# Side-chain replacements in a minibinder against prophage pi2 protein 38

A phenylalanine flanked by tyrosines marked the binding site on prophage pi2 protein 38, a surface of strands bordered by loops. A 68-residue minibinder lay against it with two helices and their connecting loop. No experiment informed this work, and all structures and binding effects were computational predictions.

Target sequence: MMLTELASAIKKAGFNNLAYRRFLPGKRVPTPFVVYYEDETQAIYADNTCYFAYAGITVELYTDKKMPVEEEKLEAVFRQHQWAFVKTELFVESEQLILIKYELEGL

Starting binder sequence: SLSLEERIARLQEPERQFLEGAAKLIADAKRNPKITEEIYEETMAKFAEMLRKIQSLIQQLKEMLAAQ

The predicted pose of the binder on its target:
Amino acid sequence: MMLTELASAIKKAGFNNLAYRRFLPGKRVPTPFVVYYEDETQAIYADNTCYFAYAGITVELYTDKKMPVEEEKLEAVFRQHQWAFVKTELFVESEQLILIKYELEGL
Amino acid sequence: SLSLEERIARLQEPERQFLEGAAKLIADAKRNPKITEEIYEETMAKFAEMLRKIQSLIQQLKEMLAAQ
Repeated sequence: MMLTELASAIKKAGFNNLAYRRFLPGKRVPTPFVVYYEDETQAIYADNTCYFAYAGITVELYTDKKMPVEEEKLEAVFRQHQWAFVKTELFVESEQLILIKYELEGL
Repeated sequence: SLSLEERIARLQEPERQFLEGAAKLIADAKRNPKITEEIYEETMAKFAEMLRKIQSLIQQLKEMLAAQ
């Protein structure tokens, strides 16, 4: 999977607010918005020794309330392209946003 | 681009490396007092969660392959 293919597929599905890693500083972006990135930080350490590392691709969907239709729309993109994912829901207290984190297999 | 079989095989290597990493942590915890009981338990929980994620990805790819 190439990041350009991922981004193109997400945008074609109707996610107009899409950025690699982050949106530009100082820009207020309306929800729903999506960010995507390589996730090289999936490593397990104890006492500065790395015991396991796994690199994947992360896609983050941010919404201001629970929006199953937006989730289904994004997940349909992943299924259409045969991209396996693990889904986690978080609440970002500081921003009052729901974050759906999709962890895809790496390149 | 890789086939579903090739993608499954690529994910099985991290699964194997997980077992090696866990074994190394178990051994190091016996010899390194800086790896406290609390650190060991927290680290093993991270291992379990990561393994669950990798196994879920493998299972999904296998289901896609079976559906072809």

Each mutant was made from, and compared with, the best design so far, called the reference. All replacements were in the binder.

## 1. K53R

Lys53, on the binder's second helix, lay against the target's Val86 and formed a salt bridge with its Glu103. With K53R, predicted binding was about the same. The arginine kept that bridge and reached the target's Asp39, Tyr54 and Leu104 backbone, but both it and the binder's Leu57 lost Val86. These changes may have offset each other, and the starting design remained the reference.

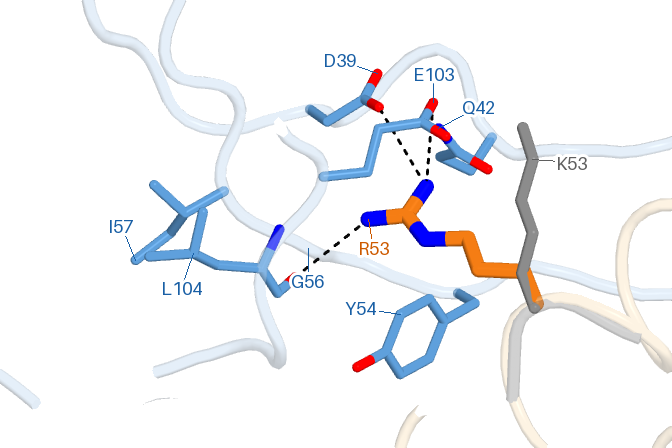
K53R near the target's Asp39, Tyr54, Glu103 and Leu104, with the old side chain gray, the new one orange and target residues blue. Only one of the repeated predictions is pictured each time, with dashes for its possible hydrogen bonds; the description keeps to bonds found in a majority of the models.

## 2. R7M and M50A

On the first helix, Arg7 hydrogen-bonded to the backbone of the target's Gln82 and paired with its Glu105. Met50, on the second, covered the target's Gln42, Phe52 and Tyr54. The mutant carrying R7M and M50A was predicted to bind far worse and was discarded. It could not be placed reliably on the target, so its contacts were unknown. Losing either the charge or the long nonpolar side chain could have been responsible.

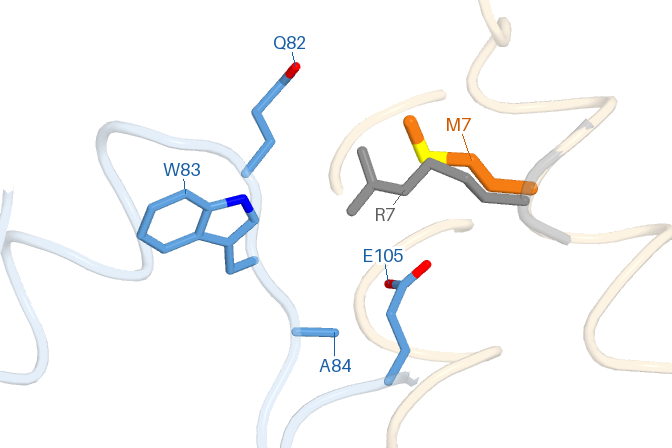
R7M, superposed on the reference pose, near the target's Gln82, Trp83, Ala84 and Glu105.

## 3. P14V and L25V

Both positions lay on the first helix, where Pro14 touched the target's Tyr54 and Leu25 its Tyr51. Together, P14V and L25V were predicted to bind better, and this mutant became the reference. Val14 touched the target's Phe52 as well as Tyr54, and Val25 stayed on Tyr51, while the binder's Leu11 lost the target's Glu105. Wider aromatic contact, or restoring the backbone amide hydrogen that proline lacks, may have helped, but neither replacement was tested alone.

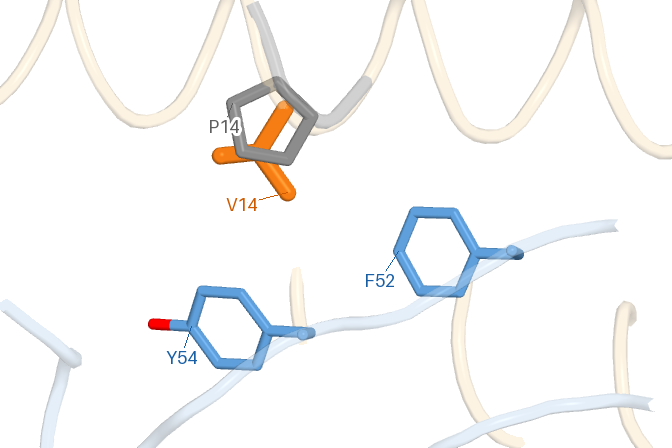
P14V beside the target's Phe52 and Tyr54.

## 4. I35N

Ile35, in the binder's loop, rested on the target's Ala46. I35N left predicted binding essentially unchanged and was not retained. The asparagine found no lasting partner, and the binder's Val25 and Asp28 lost the target's Tyr51, while its Phe18 gained the target's Ile44. This end of the interface apparently tolerated some rearrangement.

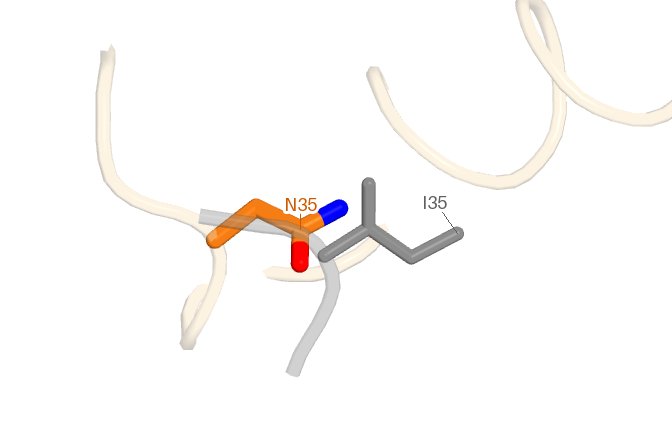
I35N, with the reference superposed on the mutant pose and no target residue close enough to draw.

## 5. K46R

Lys46, on the second helix, leaned on the target's Ile44. The K46R mutant was predicted to bind about as well as the reference, which stayed in place. Arginine made the same contact, probably because both side chains offer a hydrocarbon stem to the isoleucine.

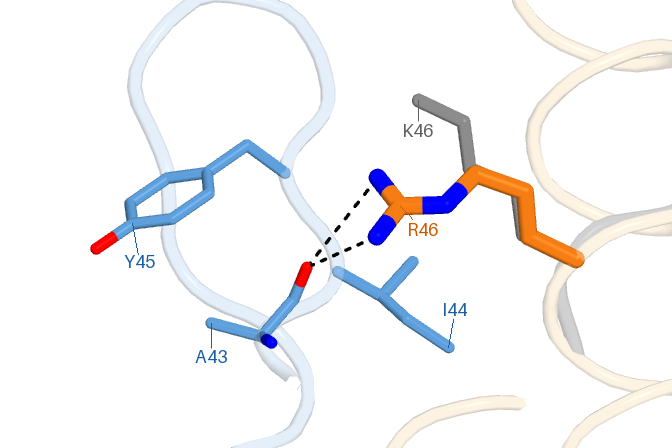
K46R near the target's Ala43, Ile44 and Tyr45.

## 6. S56M and M64Q

Along the second helix, Ser56 grazed the target's Val86, and Met64 lay across its Gln82 and Ala84. Combining S56M with M64Q gave a mutant predicted to bind worse, and it was dropped. Met56 settled on Val86, whereas Gln64 kept only Gln82. A polar amide may have suited the Ala84 edge less well than methionine, although the added bulk at position 56 could also have contributed.

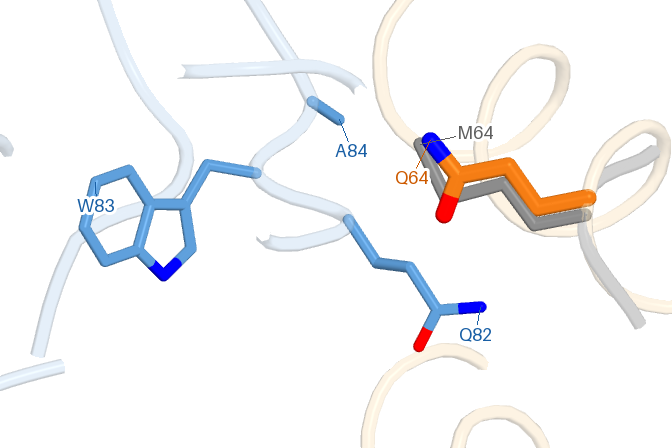
M64Q near the target's Gln82, Trp83 and Ala84.

## 7. I39E and Q60L

Ile39, early in the second helix, touched the target's Ala46. Further along, Gln60 lay on the target's Ala84 and hydrogen-bonded to its Phe85 backbone. Predicted binding was far worse with I39E and Q60L, so neither was kept.

Leu60 retained Ala84 but could not form the hydrogen bond. Glu39 stayed on Ala46 and bonded to the backbone of the target's Asp47. The binder's Arg10 and Thr43 gained bonds to the target backbone at Gly106 and Tyr45, respectively, while its Met50 lost Phe52. Plausible costs included the lost strand hydrogen bond and a carboxylate placed near the acidic Asp47.

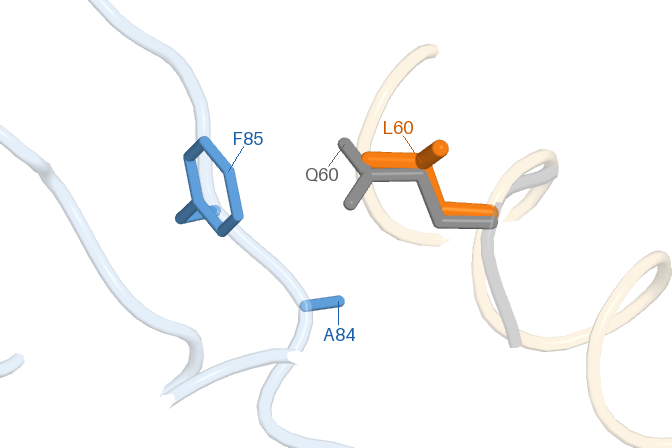
Q60L beside the target's Ala84 and Phe85.

## 8. L4E and K24E

On the first helix, Leu4 only brushed the target's Gln82, while Lys24 lay against its Tyr51. The mutant with L4E and K24E was predicted to bind far worse and was set aside. Both glutamates kept the partners of the residues they replaced, so the contacts did not explain the decline. Added negative charge facing an already acidic site was one possible cause.

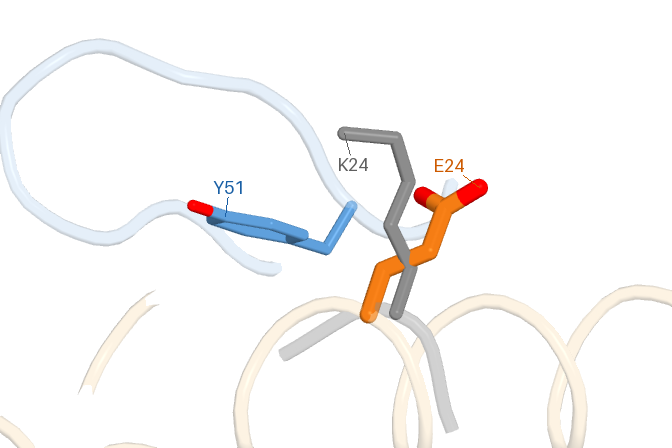
K24E beside the target's Tyr51.

## 9. F18N

Phe18, in the middle of the first helix, packed against the target's Phe52. F18N was predicted to bind better and was carried forward in the new reference. The smaller asparagine still touched Phe52. The binder's Gln17 now met that ring and its Ile54 left it, while Leu11 regained the target's Glu105. Removing a bulky ring may have let the first helix seat more comfortably, even though aromatic pairs are often favorable.

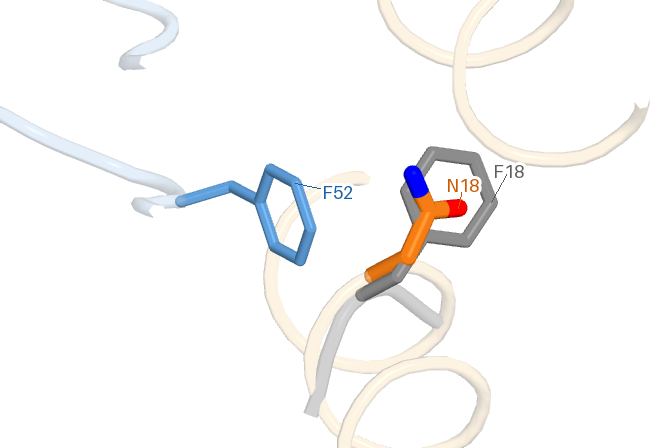
F18N beside the target's Phe52.

## 10. K46E

K46E reversed the charge of the binder lysine resting on the target's Ile44. Predicted binding hardly differed, and the reference was kept. Glutamate still touched Ile44, though the binder's Arg10 lost its hydrogen bond to the target's Leu107 backbone. As with arginine, the stem seemed to matter more than the charged tip.

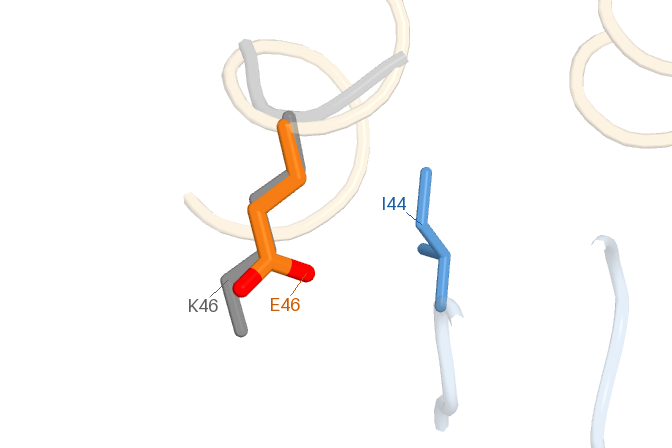
K46E beside the target's Ile44.

## 11. Y40F and K46E

Y40F removed a hydroxyl from a second-helix residue with no persistent target contact, and K46E again replaced the lysine on the target's Ile44. The pair was predicted to bind much like the reference and was not adopted. Phe40 also stayed clear of the target and Glu46 kept Ile44, suggesting that the hydroxyl contributed little.

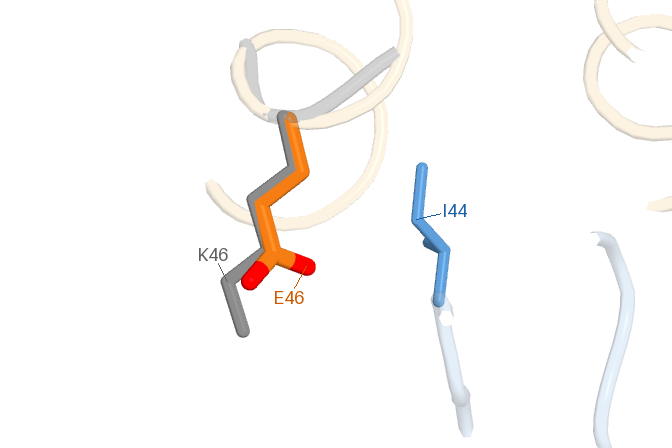
K46E in the double mutant, with the target's Ile44.

## 12. R31T

Arg31, at the end of the first helix, had no regular partner on the target. R31T made no appreciable difference to predicted binding, and the reference stood. Threonine likewise made no lasting contact, so the long, charged side chain appeared dispensable here.

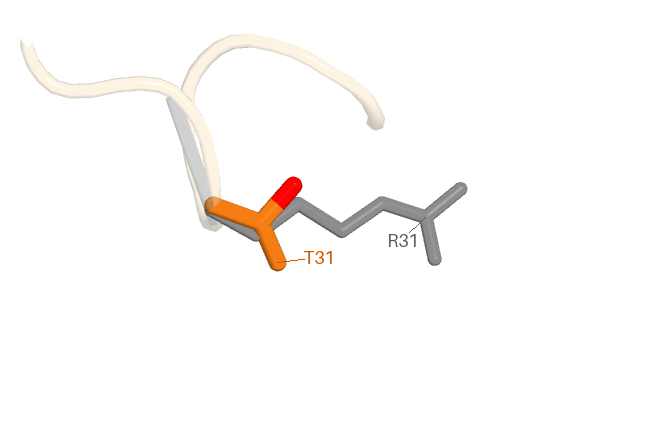
R31T, with no target residue close enough to draw.

## 13. L4N and M64S

Near opposite ends of the binder, Leu4 skimmed the target's Gln82 and Met64 covered its Gln82 and Ala84. With L4N and M64S, the binder was predicted to bind worse, and both were discarded. Asn4 hydrogen-bonded to Gln82, but Ser64 no longer held the target. Polar replacements at either position had also accompanied earlier declines, suggesting a preference for nonpolar side chains at this edge, though none was isolated.

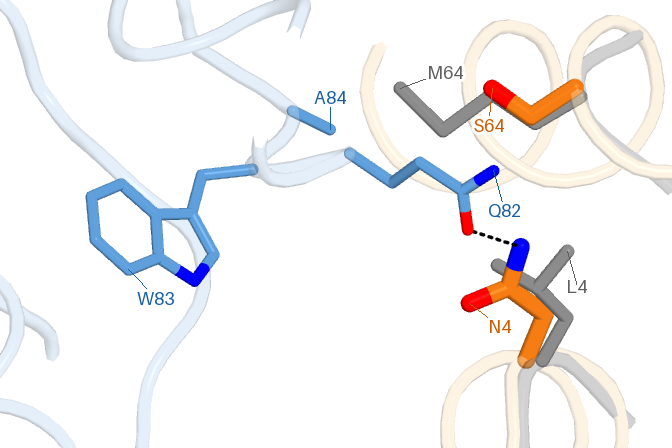
M64S and L4N near the target's Gln82, Trp83 and Ala84.

## 14. K46E and E49Q

On the second helix, K46E replaced the lysine touching the target's Ile44, while E49Q neutralized a glutamate without a stable target partner. The mutant was predicted to bind comparably and did not displace the reference. Glu46 kept Ile44, and Gln49 remained unengaged. The binder's Lys53 gained a hydrogen bond to the target's Gln42 and its Leu11 lost the target's Glu105, with no evident net effect.

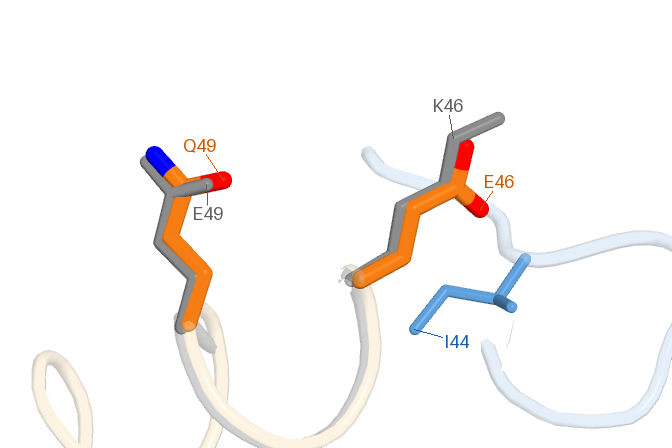
K46E and E49Q, with the target's Ile44.

## 15. E63D

Glu63, late in the second helix, made no sustained contact with the target. Shortening it through E63D left predicted binding about level, so the reference was unchanged. Aspartate preserved the charge and also stayed off the target. The bond from the binder's Arg10 to the target's Leu107 backbone again disappeared, suggesting that it was expendable.

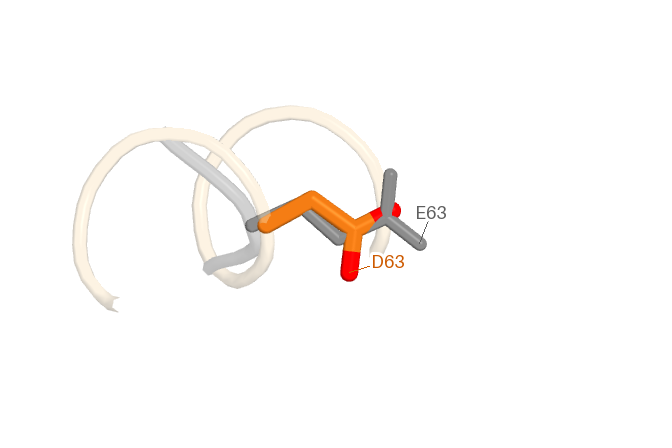
E63D, with no target residue near enough to be shown.

## 16. I35H and F47Y

The binder's loop residue Ile35 touched the target's Ala46, and Phe47, on the second helix, nestled among its Ile44, Tyr51 and Phe52. The combination of I35H and F47Y was predicted to bind worse and was not kept.

His35 had no consistent partner, and Tyr47 lost Tyr51. The binder's Val25 also left Tyr51, and its Asn32 and Lys34 lost the target's Asp47, although its Met50 gained Tyr54. Since I35N had given up Ala46 without penalty, a hydroxyl intruding into the nonpolar cluster was a reasonable suspect, but an effect of histidine could not be excluded.

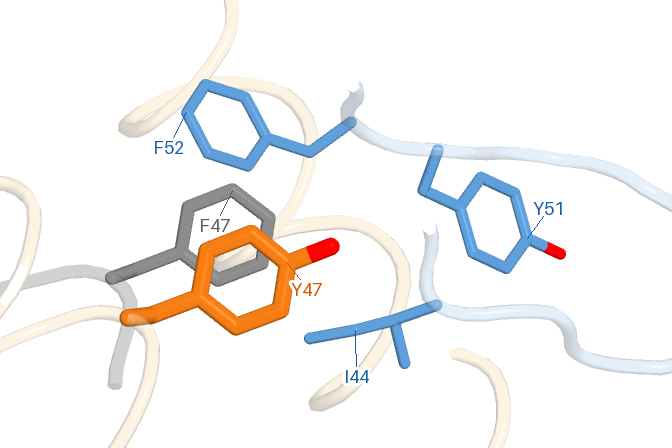
F47Y among the target's Ile44, Tyr51 and Phe52.

## 17. L57M

Leu57, on the second helix, sat against the target's Ala84, Phe85, Val86 and Glu105. L57M was predicted to bind about equally well, and leucine was retained. Methionine exchanged Val86 for the target's Tyr54, while the binder's Met64 lost Ala84. The patch seemed to accept either nonpolar shape.

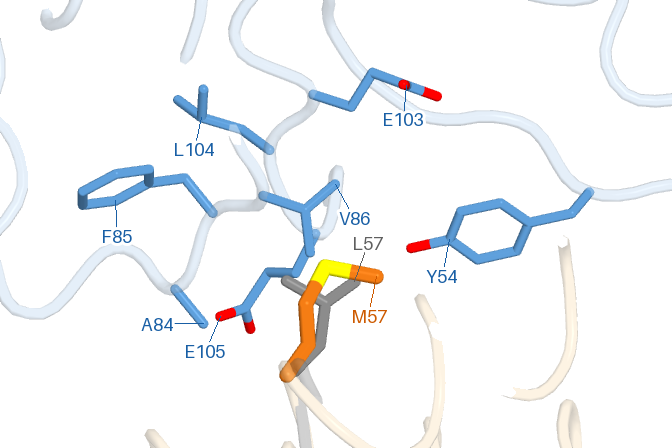
L57M near the target's Tyr54, Ala84, Phe85, Val86 and Glu105.

## 18. E5A and K46E

E5A trimmed a first-helix glutamate that did not engage the target, and K46E replaced the lysine on the target's Ile44. No clear change in binding was predicted, and neither was carried forward. Ala5 stayed off the interface while Glu46 kept Ile44, consistent with little dependence on either charge.

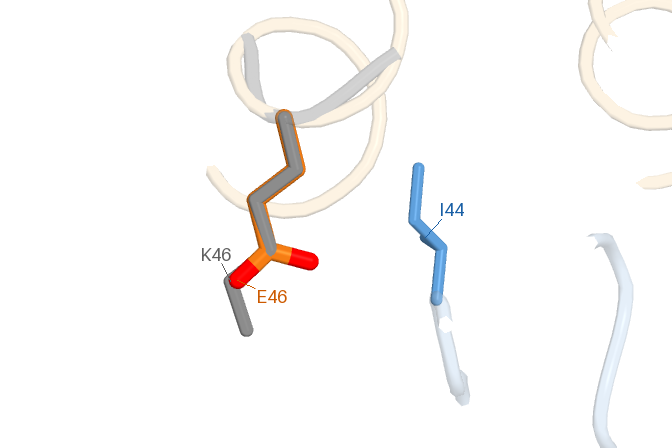
K46E in this mutant, beside the target's Ile44.

## 19. E20Q and K46E

Glu20, on the first helix, lacked a lasting target contact, whereas Lys46 touched the target's Ile44. The mutant with E20Q and K46E was predicted to bind similarly to the reference, which was retained. Gln20 found no partner and Glu46 preserved the packing, so neutralizing position 20 apparently offered nothing to the interface.

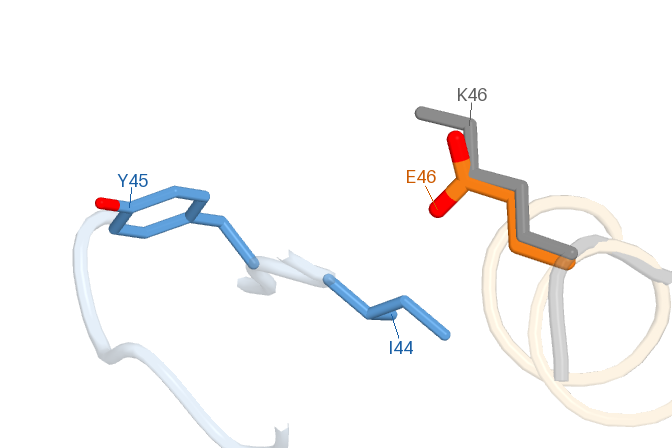
K46E near the target's Ile44 and Tyr45.

## The resulting design and the preferences of the site

The best design was the mutant from section 9, carrying P14V, L25V and F18N. It was predicted to bind far better than the starting binder, with a confidently modelled interface.

Final binder sequence: SLSLEERIARLQEVERQNLEGAAKVIADAKRNPKITEEIYEETMAKFAEMLRKIQSLIQQLKEMLAAQ

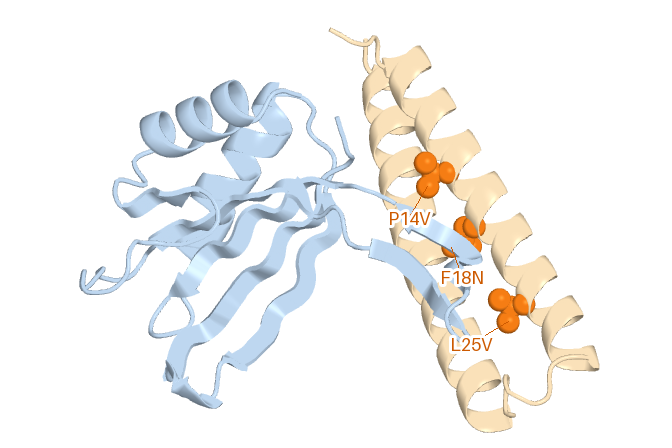
The final complex, with the target pale blue, the binder pale orange and side chains differing from the start shown as orange spheres.

Around the target's Tyr51, Phe52 and Tyr54, the predictions favored compact side chains on the binder's first helix: asparagine over phenylalanine at position 18, and valines at 14 and 25 as a pair. The second helix supplied larger nonpolar groups, with Phe47 and Met50 against the aromatic patch, leucine or methionine at 57, and Leu61 and Met64 near the target's Ala84.

The favored design also met the target's Glu105 with Arg7 and its Glu103 with Lys53, where arginine served equally well. The binder's Gln60 bonded to the target's Phe85 backbone, and its Asn32 to Asp47. Position 46 accepted either charge on a side chain that reached the target's Ile44, and binder positions 5, 20, 31, 40, 49 and 63 tolerated the replacements tried.

The predictions argued against stripping the binder of Arg7 and Met50, exchanging Ile39 and Gln60 for glutamate and leucine, or placing glutamates at 4 and 24. They also discouraged polar residues at 64 and tyrosine at 47. Each of these cautions came from paired replacements, so none established the cost of a single change.